The most distinctive residue at this site is a serine at the start of a helix, in the motif where carrier domains typically hold their phosphopantetheine arm. The target is a carrier domain-containing protein from Gammaproteobacteria, possibly just one domain of it, and the binder is an antibody Fv. All structures and binding changes here come from computation, and none has been observed experimentally.

Target: MDKSRVIDILKRIIAEDLDLNIGYDQIDDAASFLEDGLALDSISMAEFINLLEGRFQIRILDEDLETATFCSLDSVAALVQARMAERACEVEA

Starting design: VH: EVKLVESGGGLVKPGGSLKLSCAASGFTKGVRQMSWIRQTPEKRLEWVATITNRGGLKYYPDSVKGRFTISKDNARNTLYLQMSSLRSGDTALYYCTRVFKGPPLIRVWGQGTTVTVSS VL: DVLMTQTPLSLPVSLGDQASISCRSSQSLRFPLLFANLEWYLQKPGQSPKLLIYKISNRASGVPDRFSGSGSGTDFTLKISRVEAEDLGVYYCFQFFRRSETFGSGTKLEIK

Co-folded model of the target and the binder:
């Protein structure tokens, strides 16, 4: 799955599933999840991570949850792609 | 000014079932999640169930997983806890809580309803 | 599930003393700005718990500045610089993240 499709799905989770009153078109690919951007509270962030795990059939470990990753939507999408690639390798092995 | 009122507690024999209710009144905008938290006779606070307001995700600790079910009825502004296969260790004062968006996140507590599991 | 271990379980003090309560998590709470859901509560008899500190070190509204929280990783501390009678009760640390919510065992702050 290419990165632009991952980003589309992530934006839909944020806009439609988290009750944040943020529209899809208001979410920039460079948007930070931190106070300088979307400023998700800890409950909304946890819900976002749990929902994306279900949508992509991946596991995000607590060790993966780094400030550098969550400073942009693009970096979160890269993490999702990496976990999808690891899942695909495990199935083939 | 949110008020949470729990009901449905009582005395139950081991292996029995109860359904707790929690009616919410007052300001209810901005709820992020709703939880049941119990306080044992030893004064320990134990989380027992959470439901997210919109995503429909439900979480339980291993100690009650498979025995307890959290649910809600948004039209009635009511949270439920269905308990089954009750054990003496489930004896507690059961609080209903709601967490409201922040900053900071604010947890509102009810007064609690007592469940006693005894033969 | 994350376990939260509090020490001491009972803390007898005289009014005006400094008090210190420790809380240790079984897993690192590594995201203090995003996921630093480490809180301190005070419960007085007959009342529900009331929030004192959120995100490790931030005082809740109306909480006096004699209360301070600190820590990181697995080790967290609540300090009361000068204990007053209204501070007596049971203190709980609390963490919540993703799929778990865990209270510490409690520390009863009481008069010697």
């Amino acid at each position: 799955m290419d990165k632009s499709r991952v980003i589309d799905i992530l934006k839909r989770i944020i806009a439609e599933d988290l009750d944040l009153n943020i529209g899809y078109d208001q979410i920039d690919d460079a948007a930070s999840f931190l106070e300088d951007g979307l400023a998700l509270d800890s409950i909304s962030m946890a819900e976002f991570i749990n929902l994306l795990e279900g949508r992509f059939q991946i596991r995000i470990l607590d060790e993966d949850l780094e400030t550098a990753t969550f400073c942009s939507l693009d970096s979160v999408a890269a993490l999702v792609q990496a976990r999808m690639a690891e899942r695909a390798c495990e199935v083939e092995a | 000014e949110v008020k949470l009122v729990e009901s449905g507690g009582g005395l139950v024999k081991p292996g029995g079932s109860l359904k707790l209710s929690c009616a919410a009144s007052g300001f209810t905008k901005g709820v992020r999640q709703m939880s049941w938290i119990r306080q044992t006779p030893e004064k320990r606070l134990e989380w027992v169930a959470t439901i997210t307001n919109r995503g429909g995700l439900k979480y339980y600790p291993d100690s009650v997983k498979g025995r307890f079910t959290i649910s809600k009825d948004n039209a009635r502004n009511t949270l439920y806890l269905q308990m089954s296969s009750l054990r003496s260790g489930d004896t507690a004062l059961y609080y209903c809580t709601r967490v409201f968006k922040g900053p900071p996140l604010i947890r509102v507590w009810g007064q609690g309803t007592t469940v006693t599991v005894s033969s | 599930d994350v376990l939260m271990t509090q020490t001491p379980l009972s803390l007898p003090v005289s009014l005006g003393d400094q008090a210190s309560i420790s809380c240790r998590s079984s897993q690192s709470l590594r995201f203090p700005l995003l996921f630093a859901n480490l809180e301190w509560y005070l419960q007085k008899p007959g009342q529900s718990p009331k929030l004192l500190i959120y995100k490790i070190s931030n005082r809740a509204s109306g909480v006096p500045d004699r209360f301070s929280g600190s820590g990181s990783g697995t080790d967290f501390t609540l300090k009361i610089s000068r204990v007053e009678a209204e501070d007596l009760g049971v203190y709980y640390c609390f963490q919540f993240f993703r799929r778990s919510e865990t209270f510490g065992s409690g520390t009863k702050l009481e008069i010697k």

Binder residues carry H: for the heavy chain or L: for the light chain, while target residues have no prefix. Numbering runs sequentially along each chain rather than following an antibody scheme.

That serine is S42. Its helix continues through I43, A46, E47, N50 and E53, and a nearby stretch presents D62 and L65. Each trial applies one or more swaps to the incumbent, the best design so far.

## Trial 1: L:F96Y

With L:F96Y on the binder, predicted affinity decreases relative to the incumbent. In CDR-L3, L:F96 rests against the target's I43, whereas the tyrosine loses that contact and only grazes S42. The sole chemical difference is a hydroxyl, so this spot probably has little use for extra length or polarity at the ring's tip.

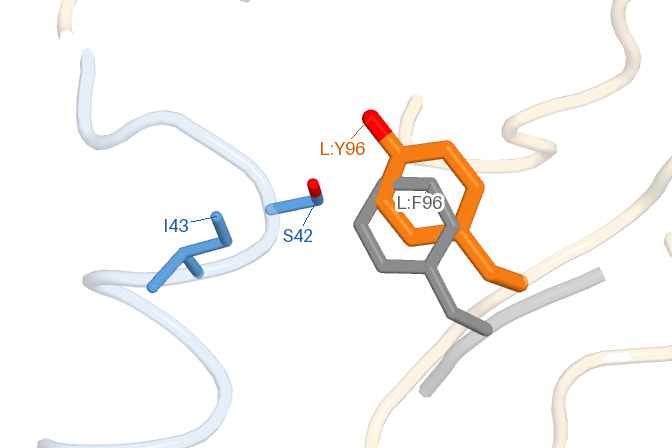
L:F96Y beside S42 and I43, with the old side chain in gray, the new one in orange and target residues in blue. The close-ups each come from a single predicted structure, whose polar contacts are dashed; the text counts only contacts that most of the models share.

## Trial 2: L:R98S

In the L:R98S variant, the binder's modelled hold on the target is much weaker. This CDR-L3 arginine lies against A46, hydrogen bonds to N50 and the backbone of I60, and forms salt bridges with E53 and D62. Serine has neither the reach nor the charge to tie those groups together, which likely explains the loss. The variant cannot be placed reliably on the target, so its own contacts are unknown.

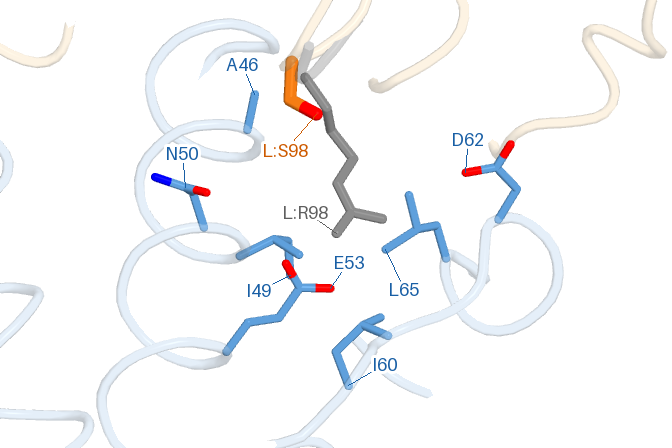
L:R98S with target residues A46, I49, N50, E53, I60, D62 and L65.

## Trial 3: L:F97I

L:F97I weakens predicted affinity for the target. The original ring, also in CDR-L3, covers A46 and L65, and the isoleucine variant yields no trustworthy bound structure. Both residues are hydrophobic, so my tentative reading is that shape matters: a short, branched side chain cannot span the same surface as a flat ring.

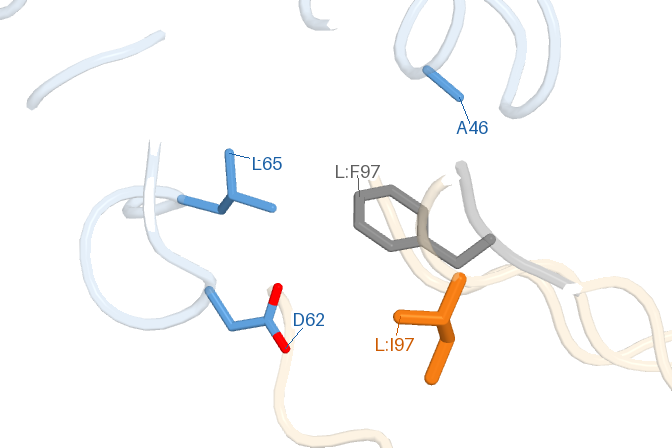
L:F97I with target residues A46, D62 and L65.

## Trial 4: H:L105G

H:L105G is a predicted setback. The CDR-H3 leucine sits against D41 and I43, on either side of S42. Glycine removes that side chain and gives the loop more freedom, either of which could be costly. The variant's placement is too uncertain to tell these explanations apart.

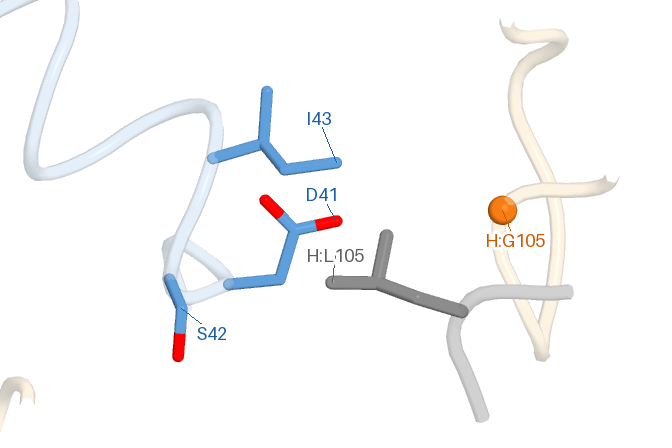
H:L105G with target residues D41, S42 and I43.

## Trial 5: H:L57Q

If the binder undergoes H:L57Q, its complex is expected to form about as readily. The CDR-H2 leucine touches L51, while glutamine makes no persistent contact, and H:T52 also leaves E47. Meanwhile, L:L34 picks up T67, L:F35 reaches the target's L34, and L:F97 reaches M45. Those light-chain gains may offset the heavy-chain losses. The starting design remains the incumbent.

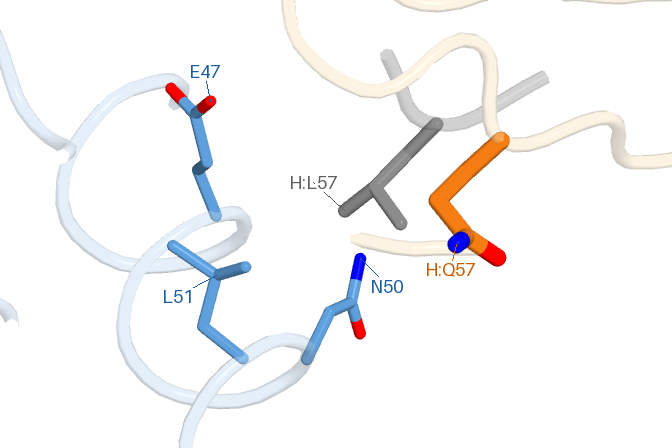
H:L57Q with target residues E47, N50 and L51.

## Trial 6: H:Q33L/H:G56S

When it comes to H:Q33L/H:G56S, predicted binding gets better, and this becomes the incumbent. Position 33 in CDR-H1 contacts I43 both before and after, but leucine offers that hydrophobic side chain a nonpolar partner in place of an amide. In CDR-H2, the new serine brushes E47 and L51, where glycine had no lasting contact. A46 also trades L:R98 for L:F96 as its neighbor.

The leucine is an appealing explanation, but the swaps arrive together, so neither can take the credit alone.

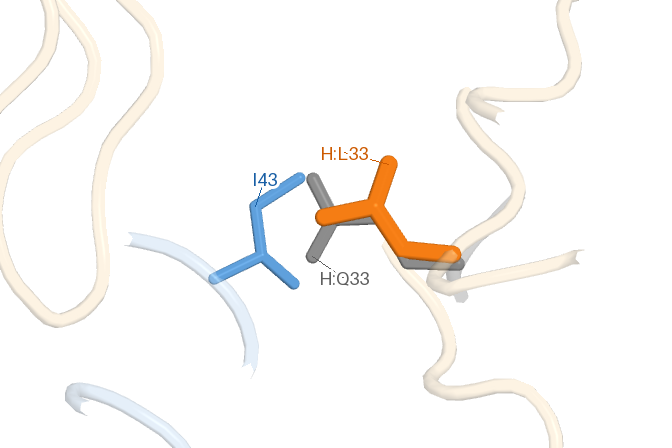
The H:Q33L swap with target residue I43.

## Trial 7: L:F31N

With L:F31N, computed affinity falls below the incumbent's. This CDR-L1 phenylalanine only skims L65 in the incumbent, and asparagine skims both D62 and L65. Elsewhere, A46 passes from L:F96 back to L:R98, and H:R54 loses touch with D17. The slight local contacts explain little, though the ring may help position its loop.

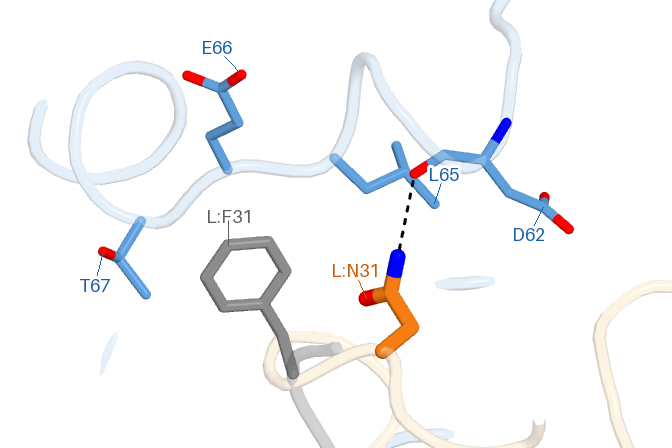
L:F31N with target residues D62, L65, E66 and T67.

## Trial 8: L:F31N/L:F35Q

In the L:F31N/L:F35Q variant, the predicted hold is far weaker. L:F35, in CDR-L1, nestles among M45, I49, L65, E66 and F70, a largely hydrophobic patch that glutamine fails to engage. L:N31 does settle against L65, and L:L33 and L:L34 find T67 and S42. However, H:V99 loses I43, H:L105 loses D41, and L:F96 loses A46.

L:F31N alone costs less on this same incumbent, so the extra damage points to L:F35Q. That ring plausibly helps seat the whole interface.

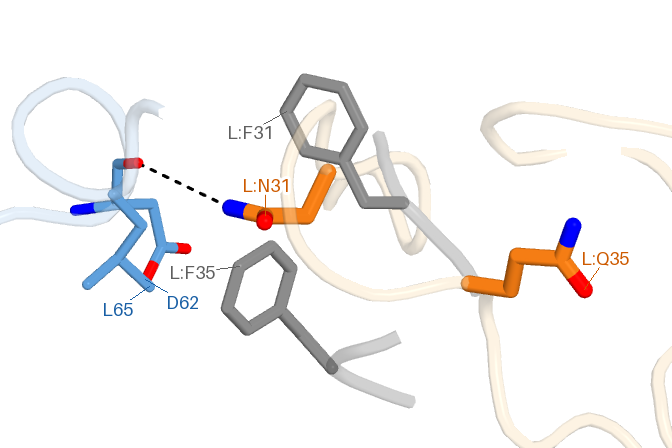
L:F35Q and L:F31N with target residues D62 and L65, the old binder laid onto the new pose.

## Trial 9: H:K101R

H:K101R sharply weakens predicted affinity. The CDR-H3 lysine makes only glancing contact with D41, and the arginine makes similarly faint contact with D19. The charge is preserved and no other contact change stands out, so the contacts do not explain a drop this large.

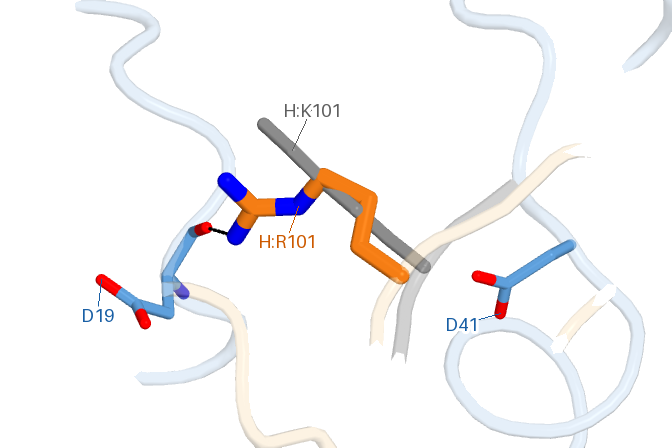
H:K101R with target residues D19 and D41.

## Trial 10: L:F96I

L:F96I comes out as a setback in the predictions. In this incumbent, the phenylalanine spans S42, I43 and A46. Isoleucine keeps only I43, and L:L34 also loses M45. Taken with trial 1, this suggests that the position needs a broad, nonpolar face, which isoleucine is too compact to supply.

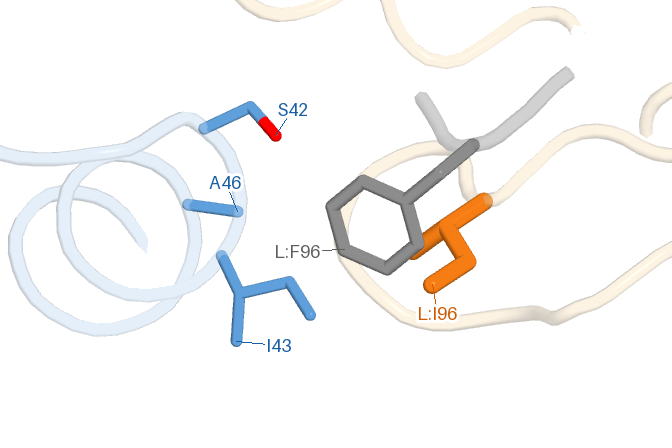
L:F96I with target residues S42, I43 and A46.

## Trial 11: L:F97Y

If the binder undergoes L:F97Y, the complex is predicted to form more readily, and the swap joins the incumbent. Phenylalanine here lies against D62 and L65. Tyrosine stays against D62 and adds a hydrogen bond to it, although the L65 contact drops out in this model.

The same hydroxyl is unfavorable one position earlier. The likely difference is that here it has a carboxylate to donate to, which can repay the cost of shedding water.

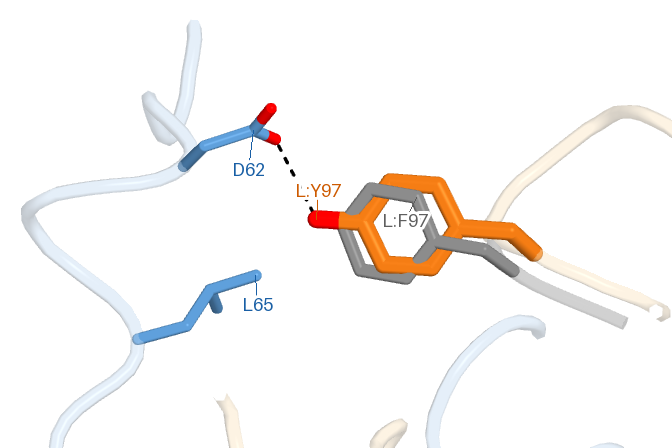
L:F97Y with target residues D62 and L65.

## Trial 12: H:L33Q/L:Y97F

With H:L33Q/L:Y97F, predicted binding gets worse. Both swaps restore starting residues. Glutamine still touches I43, while phenylalanine contacts D62 and L65 without the hydrogen bond. A46 returns from L:F96 to L:R98, which loses its backbone hydrogen bond to N50.

This agrees with trial 11, but losing the tyrosine could account for the decline by itself, so the separate value of H:L33 remains open.

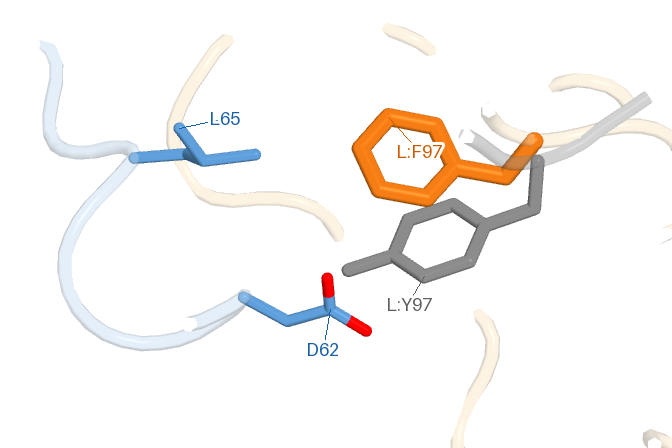
The L:Y97F swap with target residues D62 and L65.

## Trial 13: H:Y59H/L:F31N

With H:Y59H/L:F31N on the binder, predicted affinity drops steeply against the incumbent. H:Y59, in CDR-H2, hydrogen bonds to N50, which the shorter histidine hardly reaches. L:N31 exchanges the ring's contact with L65 for a hydrogen bond to the D62 backbone. H:L57 gains N50 and L:L33 gains L65 and E66, while H:L105 loses D41.

Evidently those new contacts do not compensate. Losing the bond to N50 may add to the known cost of L:F31N, but H:Y59H is not tested alone.

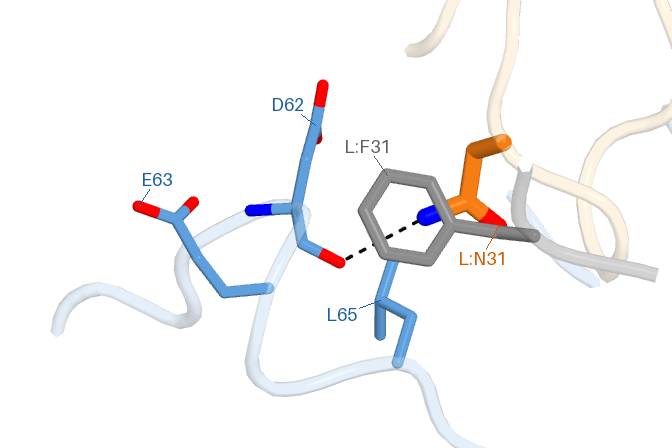
The L:F31N swap with target residues D62, E63 and L65.

## Trial 14: H:R32N/L:Y97H

The H:R32N/L:Y97H variant has a weaker computed hold. In CDR-H1, H:R32 forms a salt bridge with D41, lies along D41 and I43, and hydrogen bonds to S44. Asparagine keeps I43 and hydrogen bonds to D41 and S44, but carries no charge. Histidine at L:97 likewise keeps the bond to D62 while losing the close fit against it. H:K101 gains D19 and a bond to the L18 backbone, and L:R99 loses its bond to N50.

Preserving these hydrogen bonds appears insufficient, though the loss cannot be divided between the swaps.

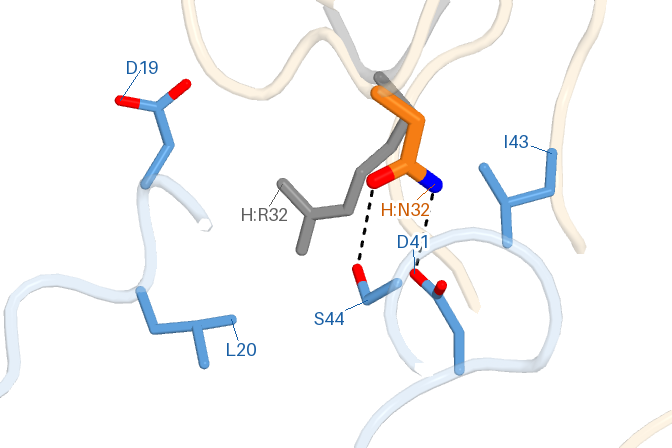
The H:R32N swap with target residues D19, L20, D41, I43 and S44.

## Trial 15: L:F96Y

L:F96Y, applied to the present incumbent, again lowers predicted affinity. This time both rings contact I43 and A46, so lost contacts do not explain it. An explanation that fits both attempts is that the hydroxyl enters a sheltered spot without finding a hydrogen-bond partner.

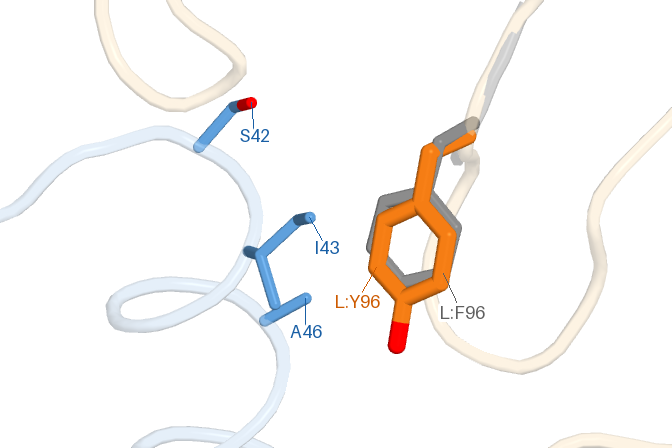
L:F96Y with target residues S42, I43 and A46.

## Trial 16: L:N37E

L:N37E is a predicted improvement and is carried forward. This CDR-L1 asparagine hydrogen bonds to S42 in the starting design, but only grazes it in the incumbent. Glutamate both sits against S42 and hydrogen bonds to it. H:T52 also gains a bond to E47, while L:R99 loses one to N50.

Adding an acid against such an acidic target might seem unpromising. Its immediate partner is a neutral serine, however, and a longer side chain with a strong acceptor probably suits that hydroxyl well.

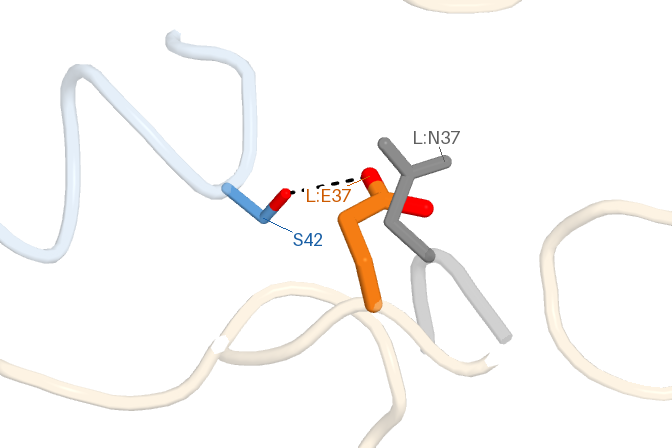
L:N37E with target residue S42.

## Trial 17: H:L57K

If the binder undergoes H:L57K, the complex is expected to form far less readily. By now the leucine lies across E47, N50 and L51. Lysine retains only L51 and makes no salt bridge with E47, so it seems to give up a snug fit without benefiting from its charge.

Glutamine is tolerated in trial 5, where the leucine touches only L51. The position may have become more demanding, or a charge may be harder to accommodate than an amide.

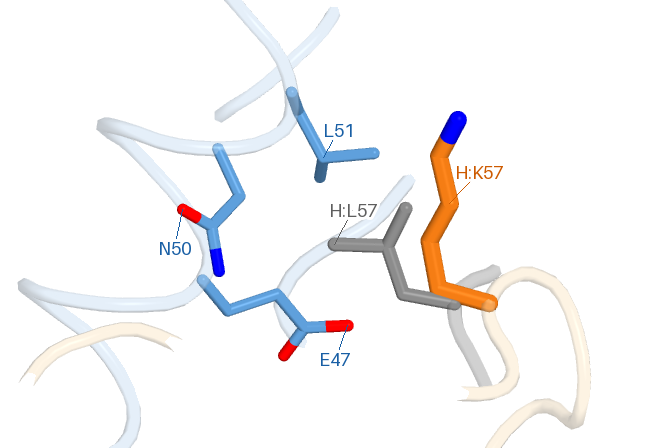
H:L57K with target residues E47, N50 and L51.

## Trial 18: H:L57P

As for H:L57P, modelled binding gets much worse. Proline gives up the leucine's contacts with E47 and L51 and scarcely meets N50. H:T52 loses its bond to E47, H:R54 shifts its close contact from D19 to D17, and H:R32 no longer lies against D41. Proline restricts the backbone and lacks an amide hydrogen, so these wider changes suggest a distorted CDR-H2.

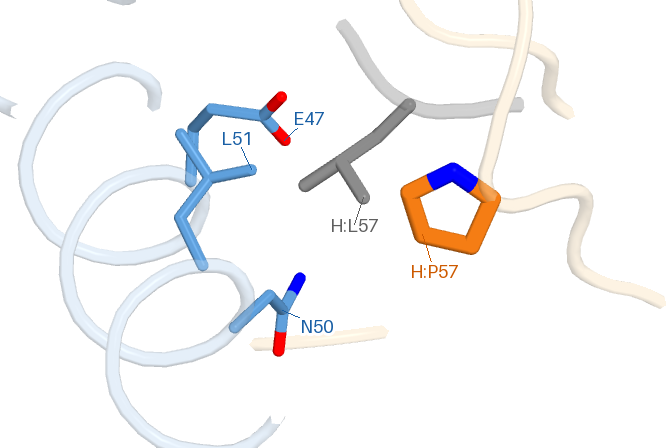
H:L57P with target residues E47, N50 and L51.

## The resulting design

The best design is the incumbent from trial 16, carrying H:Q33L/H:G56S/L:F97Y/L:N37E. It is predicted to bind far better than the starting design, and its interface is modelled with confidence.

Final design: VH: EVKLVESGGGLVKPGGSLKLSCAASGFTKGVRLMSWIRQTPEKRLEWVATITNRGSLKYYPDSVKGRFTISKDNARNTLYLQMSSLRSGDTALYYCTRVFKGPPLIRVWGQGTTVTVSS VL: DVLMTQTPLSLPVSLGDQASISCRSSQSLRFPLLFAELEWYLQKPGQSPKLLIYKISNRASGVPDRFSGSGSGTDFTLKISRVEAEDLGVYYCFQFYRRSETFGSGTKLEIK

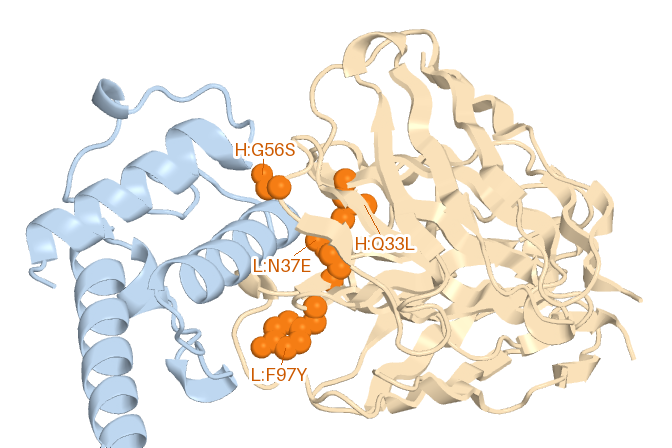
The whole final complex, with the target in pale blue, the binder in pale orange and side chains that differ from the start as orange spheres.

## What this target wants

The predictions favor nonpolar cover over the exposed helix and its neighboring hydrophobic patch. That means phenylalanine at L:96 over I43 and A46, leucine at H:105 beside I43, and phenylalanine at L:35 among M45, I49, L65 and F70. They also favor keeping the ring at L:31 and leucine at H:57. H:L33 and H:S56 are supported as a pair.

Polar groups fare best with a specific partner: arginine at L:98 between E53 and D62, tyrosine at L:97 for D62, and glutamate at L:37 for S42. H:R32 at D41 and H:Y59 at N50 look worth keeping, although each is changed only alongside another swap. The salt bridges from H:R54 to D19 and L:R99 to E53 persist but are untested.

The predictions argue against a hydroxyl at L:96, isoleucine in place of either CDR-L3 ring, and trimming L:R98 or H:L105. They also disfavor lysine or proline at H:57 and, for unclear reasons, arginine at H:101. Despite the target's many acids, positive charge appears useful where its geometry fits, and is no substitute for a close nonpolar contact.